Mutating a nanobody against a DUF4783 domain

The target is a DUF4783 domain-containing protein from Bacteroidota: MKQILTLLVVFFAYTAYSQNTEALISGLKNGSAAAVAKHFEANIELTLGKNSSAYSKQQAEAVLRNYFTKNSVKGFELKHQGTSPEGSKYLVGTLQTANGNFNTYAYGKAANGMFLVRELRIEE

The starting nanobody, numbered sequentially like the target and not by an antibody scheme, is: QVQLQESGGGLVQPGGSLRLSCAASGSISRILLMGWYRQAPGKQREPVAISTSGGRANYAEPVKGRFTISRDNAQNKVYLQMNSLKPEDTAVYYCWLVDFGLEGESWGQGTQVTVSS

Structure prediction before any mutation:
């Protein structure tokens, strides 16, 4: 009983963590500003091509939605990601769009099973 | 592979200053994140200061206001200016980077910083 509960807790933690990471990746892959913005901190630095600014979460979603409208997303290829024991987290990949393939990274922290993004950069 | 070489560590009295340097060489594509982690005896490695390619800096709470990260993208170098050093800053300091290429993150060998009377 005790060993089964221990295994279930470990398994659940791994599954929840992986799903939250995959949800952000899926949002990028599908060009869904709403899905991506669920991961934003209350204030986020958003760099889209040459334009970089700090936004509220809600403003960042709107700016990102407009960007995905202008750059129709075909997909996203994850290249690598990392997490430290104290919760810093990043991912790096390629956003595939109708206007080209753009280097993309997100940086922030893992907290409560969620990747909270402080910075998202899409470089044309 | 990317190689990282730290320098500038040493022994310093409380309240003193040190400047750490790190040079990256090897098969570098595009460095996205550069920074410093540290590991005190018996503790897990923790971030100290991280600089993005856009020039933003992120600091661990215990070092805010005392440490300043800067980077030289042309020479693939990162620096950590450490002021008002305290005994709890005693650790091995590791240079760290993330390159956009296929190699993921890279770590230096570490440089010892000891803050003691």
């Amino acid at each position: 009983m005790k060993q089964i509960l221990t295994l279930l807790v470990v398994f659940f933690a791994y599954t929840a963590y992986s799903q939250n990471t995959e949800a952000l990746i899926s949002g990028l892959k599908n060009g869904s500003a709403a899905a991506v913005a669920k991961h934003f901190e209350a204030n986020i630095e958003l760099t889209l091509g040459k334009n970089s600014s700090a936004y509220s979460k809600q403003q960042a979603e709107a700016v990102l939605r407009n960007y995905f409208t202008k750059n129709s997303v075909k997909g996203f290829e994850l290249k690598h990601q990392g997490t430290s024991p104290e919760g810093s987290k990043y991912l790096v990949g390629t956003l595939q769009t109708a206007n080209g393939n753009f280097n993309t990274y997100a940086y922030g922290k893992a907290a409560n099973g969620m990747f909270l993004v402080r910075e998202l950069r899409i470089e044309e | 592979q990317v190689q990282l070489q730290e320098s500038g560590g040493g022994l310093v009295q409380p309240g003193g200053s040190l400047r750490l340097s790190c040079a990256a060489s090897g098969s570098i594509s595009r460095i996205l994140l550069m920074g410093w982690y540290r590991q005190a005896p018996g503790k897990q490695r923790e971030p100290v200061a991280i600089s993005t390619s856009g020039g933003r800096a992120n600091y661990a709470e215990p070092v805010k206001g005392r440490f300043t990260i800067s980077r030289d993208n042309a020479q693939n170098k990162v620096y950590l200016q450490m002021n008002s050093l305290k005994p709890e800053d005693t650790a091995v300091y590791y240079c760290w980077l993330v390159d956009f290429g296929l190699e993921g993150e890279s770590w230096g060998q570490g440089t010892q910083v000891t803050v003691s009377s």

All structures and binding changes described here come from computer prediction, not from laboratory measurement.

What happens if the first candidate puts serine in place of a CDR3 glycine, G101S? In the baseline, the best design so far, G101 has no stable contact with the target. Predicted binding is essentially unchanged. The serine only grazes target K79, probably too lightly to matter, and the starting design remains the baseline.

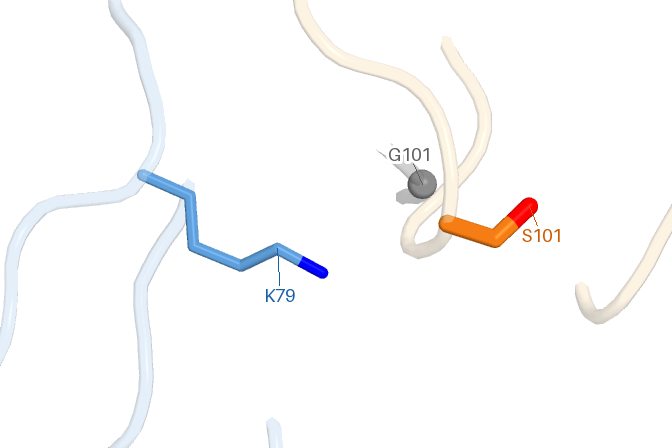
G101S beside target K79, with the old side chain in gray, the new one in orange and target residues in blue. These views use one predicted model apiece and draw its polar contacts as dashes; the text follows the consensus of the predictions, so the two can differ.

How does alanine fare at the same uncontacted position, as G101A? The calculation is again indifferent. Alanine finds no lasting partner, although the nanobody shifts: its P47 moves from target E86 to P85, its I50 leaves target Y107, and its E103 backbone gains a hydrogen bond to target H80. These exchanges appear to cancel out.

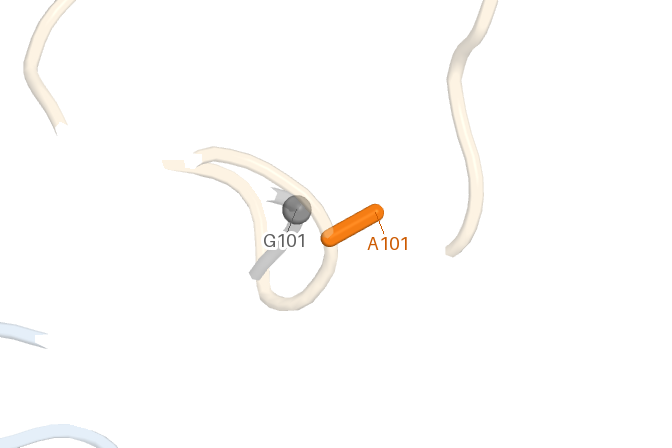
G101A, with no target residue near enough to be drawn.

What about G104L, which puts leucine on a CDR3 glycine that just brushes target H80? This candidate is predicted to bind worse. It cannot be placed reliably on the target, so any explanation is tentative. The loop may need glycine's backbone freedom here, or may lack room for leucine.

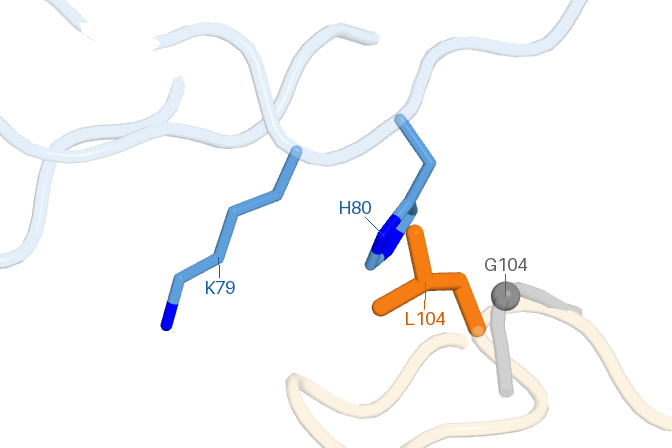
G104L overlaid on the earlier design's pose, near target K79 and H80.

V98, also in CDR3, rests against the ring of target Y90. What does V98W do? It is expected to reduce affinity, and no dependable binding arrangement emerges. Binder L33 and W96 already lean on that same tyrosine, so a large indole may overcrowd a space that valine fits.

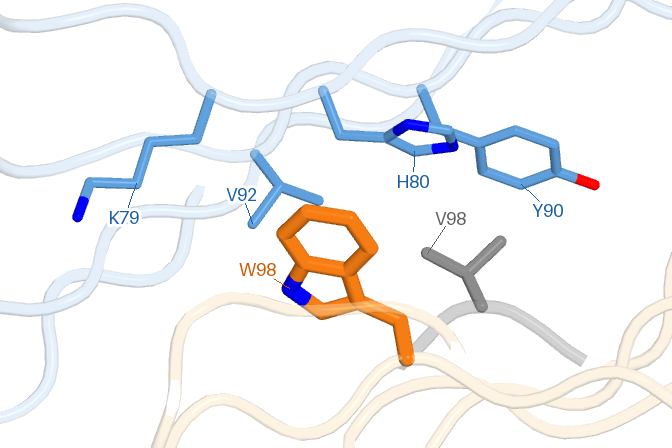
V98W with target K79, H80, Y90 and V92.

In CDR2, R56 forms a salt bridge with target E45. How does lysine compare, in R56K? Predicted affinity stays about level. The lysine no longer pairs with E45 and lies near the like charge of target R118. Since even that costs little, the original bridge probably contributes little, and the baseline keeps its arginine.

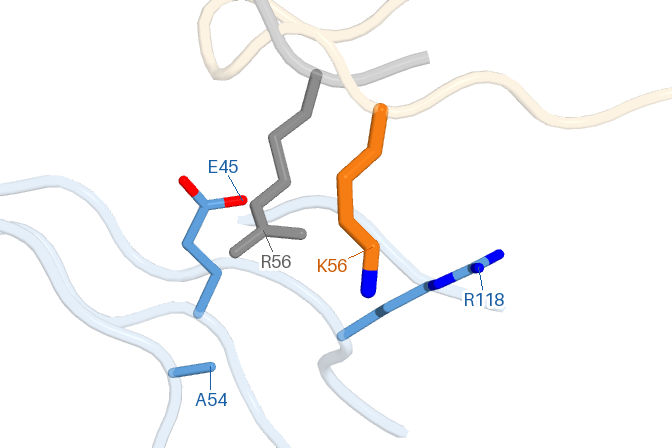
R56K with target E45, A54 and R118.

Nearby, binder N58 lies against target Y107 and hydrogen bonds to target R118. What follows from N58T, another small polar residue? The mutation is disfavored by the calculation, and the position of the nanobody becomes uncertain. Threonine branches right next to the backbone and may sit awkwardly here, but there are no trustworthy contacts to confirm that.

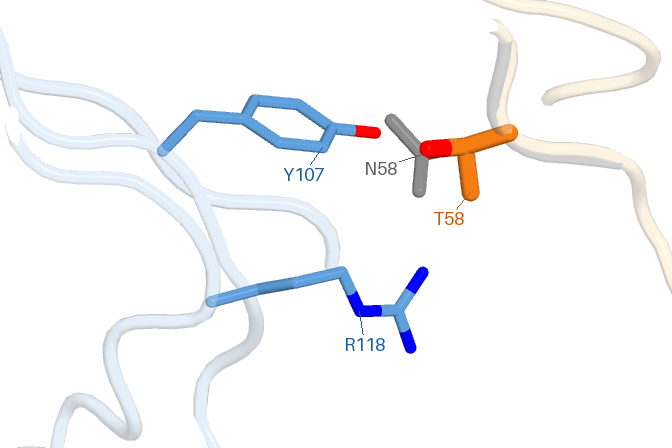
N58T superimposed on the earlier design's pose, with target Y107 and R118.

Back at G101, which has no regular partner on the target, what does the long, charged side chain of G101R do? The result is a predicted loss, with no convincing pose. Serine and alanine were tolerated, so glycine itself is not required. Arginine's size or its positive charge is the likelier problem.

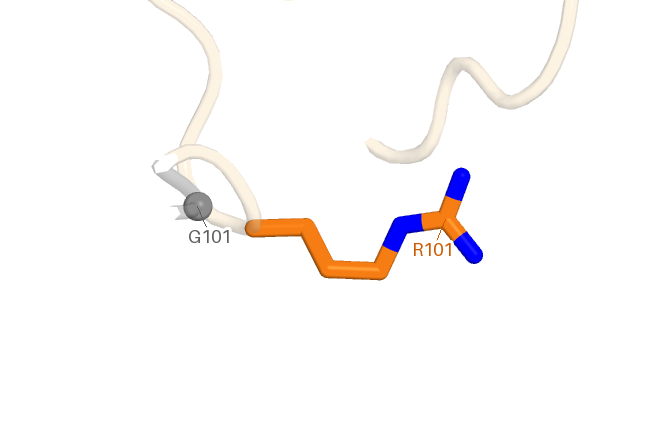
G101R, shown without target residues because none lies close enough.

I50 in CDR2 touches target Y107. What comes of exchanging it for its isomer, I50L? There is no appreciable change in predicted binding. Leucine keeps Y107 and also reaches target S84 and P85, while binder P47 trades E86 for P85. Either hydrophobic shape seems to serve, and the mutation is not carried forward.

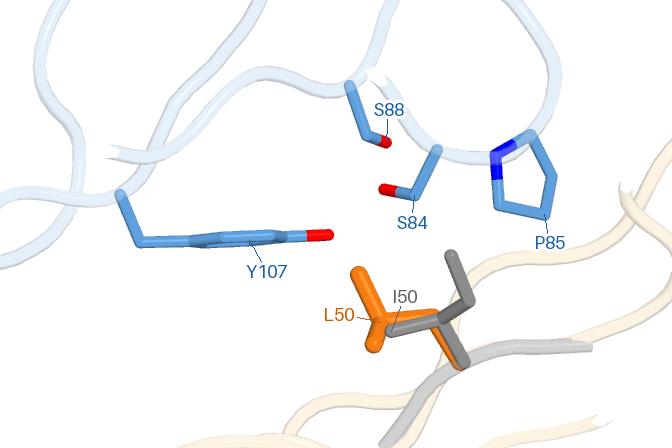
I50L with target S84, P85, S88 and Y107, the old binder overlaid on the new pose.

And N58W, which replaces the asparagine touching target Y107 and R118 with a large aromatic residue? The calculation rates it about equal to the baseline. Tryptophan gives up both partners and settles against target E86. Binder Y37 and P47 meet target P85, while the P47 contact with E86 and the I50 contact with Y107 disappear. The new packing may compensate, which suggests that losing asparagine's contacts is not the whole explanation for the threonine result.

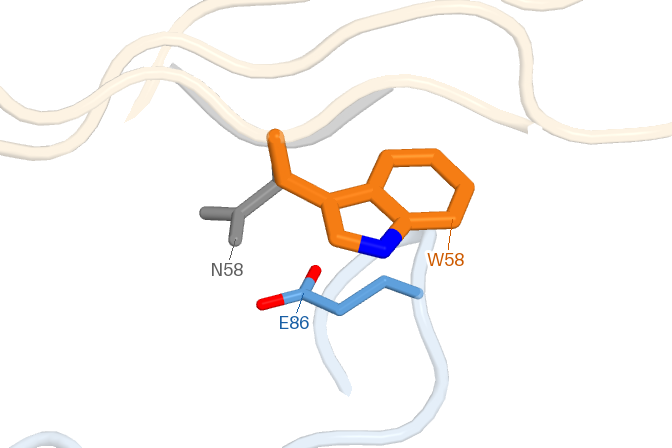
N58W beside target E86, the old binder overlaid on the new pose.

R30 in CDR1 lies along target E123 and makes a salt bridge with it. What is the effect of R30S? It is expected to enhance affinity. Serine holds on to E123 through a hydrogen bond. The contacts alone do not explain the gain, though a short polar group may engage the glutamate without the cost of ordering a long, flexible arginine. R30S becomes the baseline.

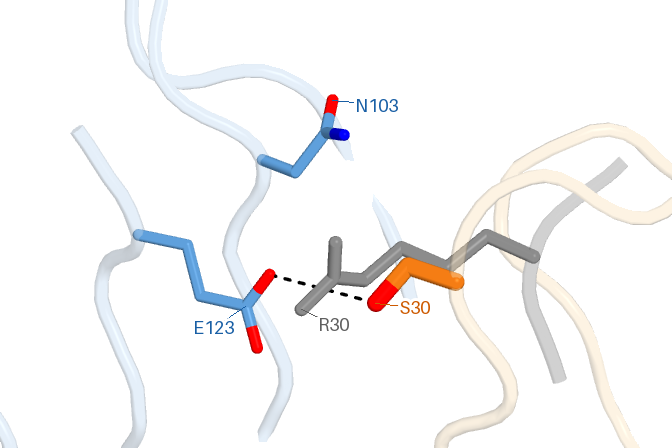
R30S with target N103 and E123.

G54 in CDR2 makes only faint contact with target E45, E119 and R121. How does this candidate, G54Y, compare with the new baseline? It brings a large predicted gain. The tyrosine nestles against all of those residues and hydrogen bonds to both the side chain and the backbone of target T47. The backbones of binder Y54 and S53 also gain hydrogen bonds to target E119.

Long charged side chains have nonpolar stems that can support an aromatic ring. Tyrosine probably suits this patch because it covers those stems while offering a hydroxyl to the polar groups beyond. The baseline is now R30S/G54Y.

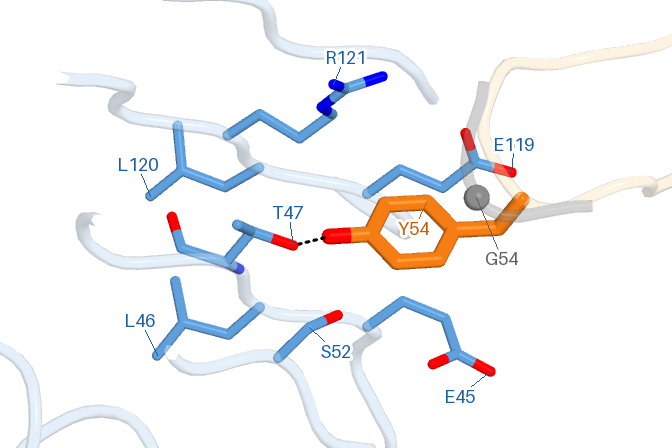
G54Y with target E45, T47, E119, R121 and their neighbors.

L102 in CDR3 has no persistent contact with the target. What happens when L102G removes its side chain? The candidate is predicted to bind far worse. The glycine backbone forms a hydrogen bond to target H80, but CDR2 loses ground: T52 parts from target Y107 and E119, and S53 from target Y105. Leucine may help shape CDR3 and thereby seat the whole nanobody, so a residue can matter without touching the target.

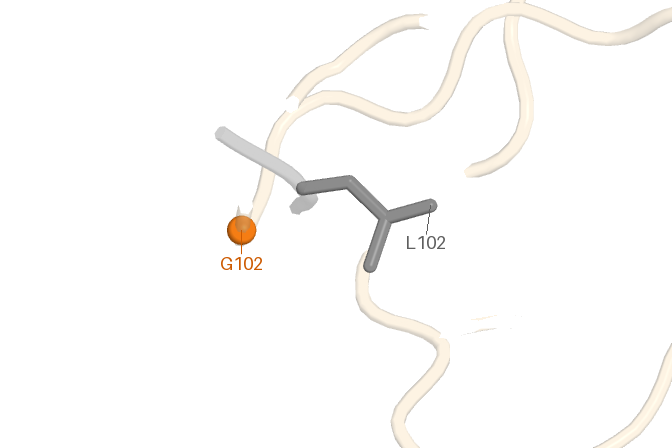
L102G, with no target residue within drawing range.

Binder T52 sits against target Y107 and hydrogen bonds to target E119. What does a tyrosine do here, in T52Y? The calculation strongly disfavors it and finds no reliable way to dock it. Unlike the glycine at 54, threonine already occupies its space and has a polar partner. A ring probably cannot fit without pushing CDR2 away.

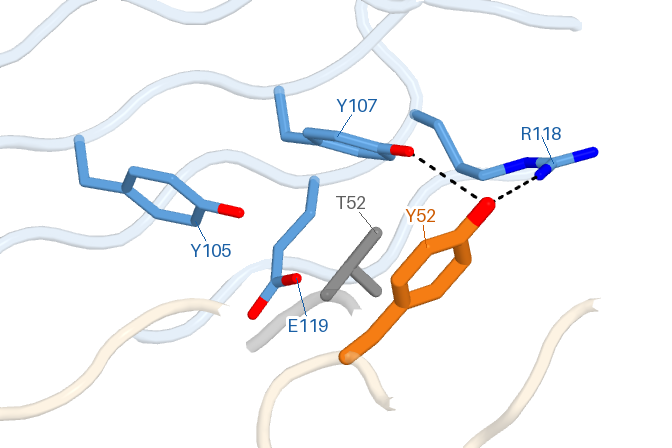
T52Y with target Y105, Y107, R118 and E119.

L33 in CDR1 contacts the target tyrosines Y90, Y105 and Y107. How does the isomer swap L33I turn out? It is expected to reduce affinity sharply. Isoleucine retains only Y90. Binder V98 picks up target H80, but T52 loses target Y107 and E119, and S53 loses target Y105. Leucine, which branches farther from the backbone, apparently spans this aromatic cluster in a way isoleucine cannot. The reverse swap was neutral at 50, so how conservative a mutation is depends on its surroundings.

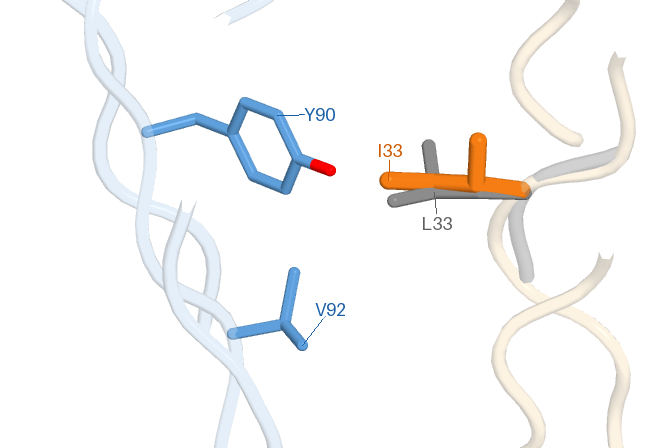
L33I with target Y90 and V92, the old binder overlaid on the new pose.

Binder S53 touches target Y105, makes backbone hydrogen bonds with Y105 and E119, and also hydrogen bonds to target R121. What if it becomes acidic, as S53E? The predicted loss is large. Glutamate does form a salt bridge with R121, but serine's other contacts vanish, as does the backbone bond from binder Y54 to target E119. The longer side chain likely disturbs the close fit of CDR2, and the target's acidic E119 and E123 may repel it.

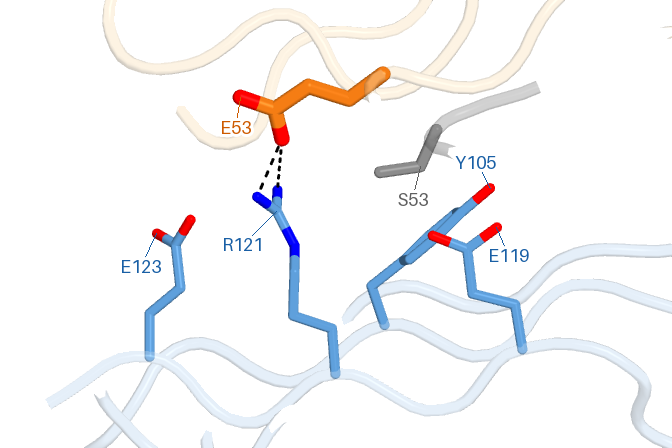
S53E with target Y105, E119, R121 and E123.

In the baseline, F100 of CDR3 lies against target V92, N103, T104, Y105 and E123. What difference does the hydroxyl of F100Y make? This candidate is predicted to bind better. The ring keeps all its neighbors, and the residue adds a hydrogen bond to target E123 and a backbone hydrogen bond with target K79. Elsewhere, binder R56 comes to rest on target E119. The hydroxyl probably helps by finding a polar partner without disturbing the packing, and the mutation is kept.

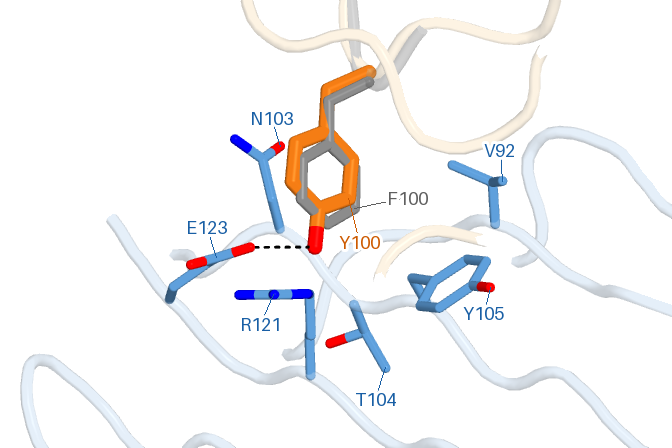
F100Y with target V92, N103, T104, Y105, R121 and E123.

The best design overall is R30S/G54Y/F100Y, which has a confidently modelled interface and is predicted to bind far better than the start: QVQLQESGGGLVQPGGSLRLSCAASGSISSILLMGWYRQAPGKQREPVAISTSYGRANYAEPVKGRFTISRDNAQNKVYLQMNSLKPEDTAVYYCWLVDYGLEGESWGQGTQVTVSS

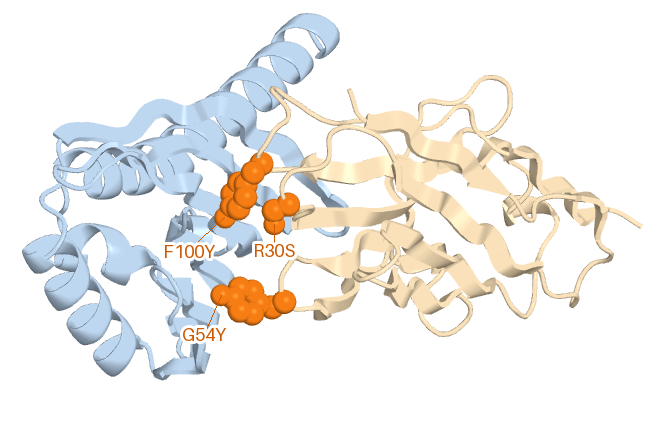
The whole final complex, with the target in pale blue, the binder in pale orange and the side chains that differ from the start as orange spheres.

So what does this target want from a binder? The predictions favor closely fitted hydrophobic side chains over its strand residues Y90, V92 and Y105, supplied by binder L32, L33, W96 and V98, with leucine preferred at 33 and valine at 98. They favor tyrosine where a ring can lie flat and also find a polar partner: at 54, over target E45, E119 and R121 and reaching T47, and at 100, over target V92 and Y105 and reaching E123. Small hydroxyl residues suit 52 and 53, where CDR2 fits tightly against target Y105, Y107 and E119, and serine is preferred to arginine at 30.

Binder positions 50, 56 and 58 allow some variation, though threonine at 58 is disfavored. The predictions also argue against bulky replacements at 52, 98, 101 and 104, against stripping the side chain from L102, and against glutamate at 53. On this surface, they favor snug packing and well-placed hydrogen bonds over a salt bridge gained at the expense of fit.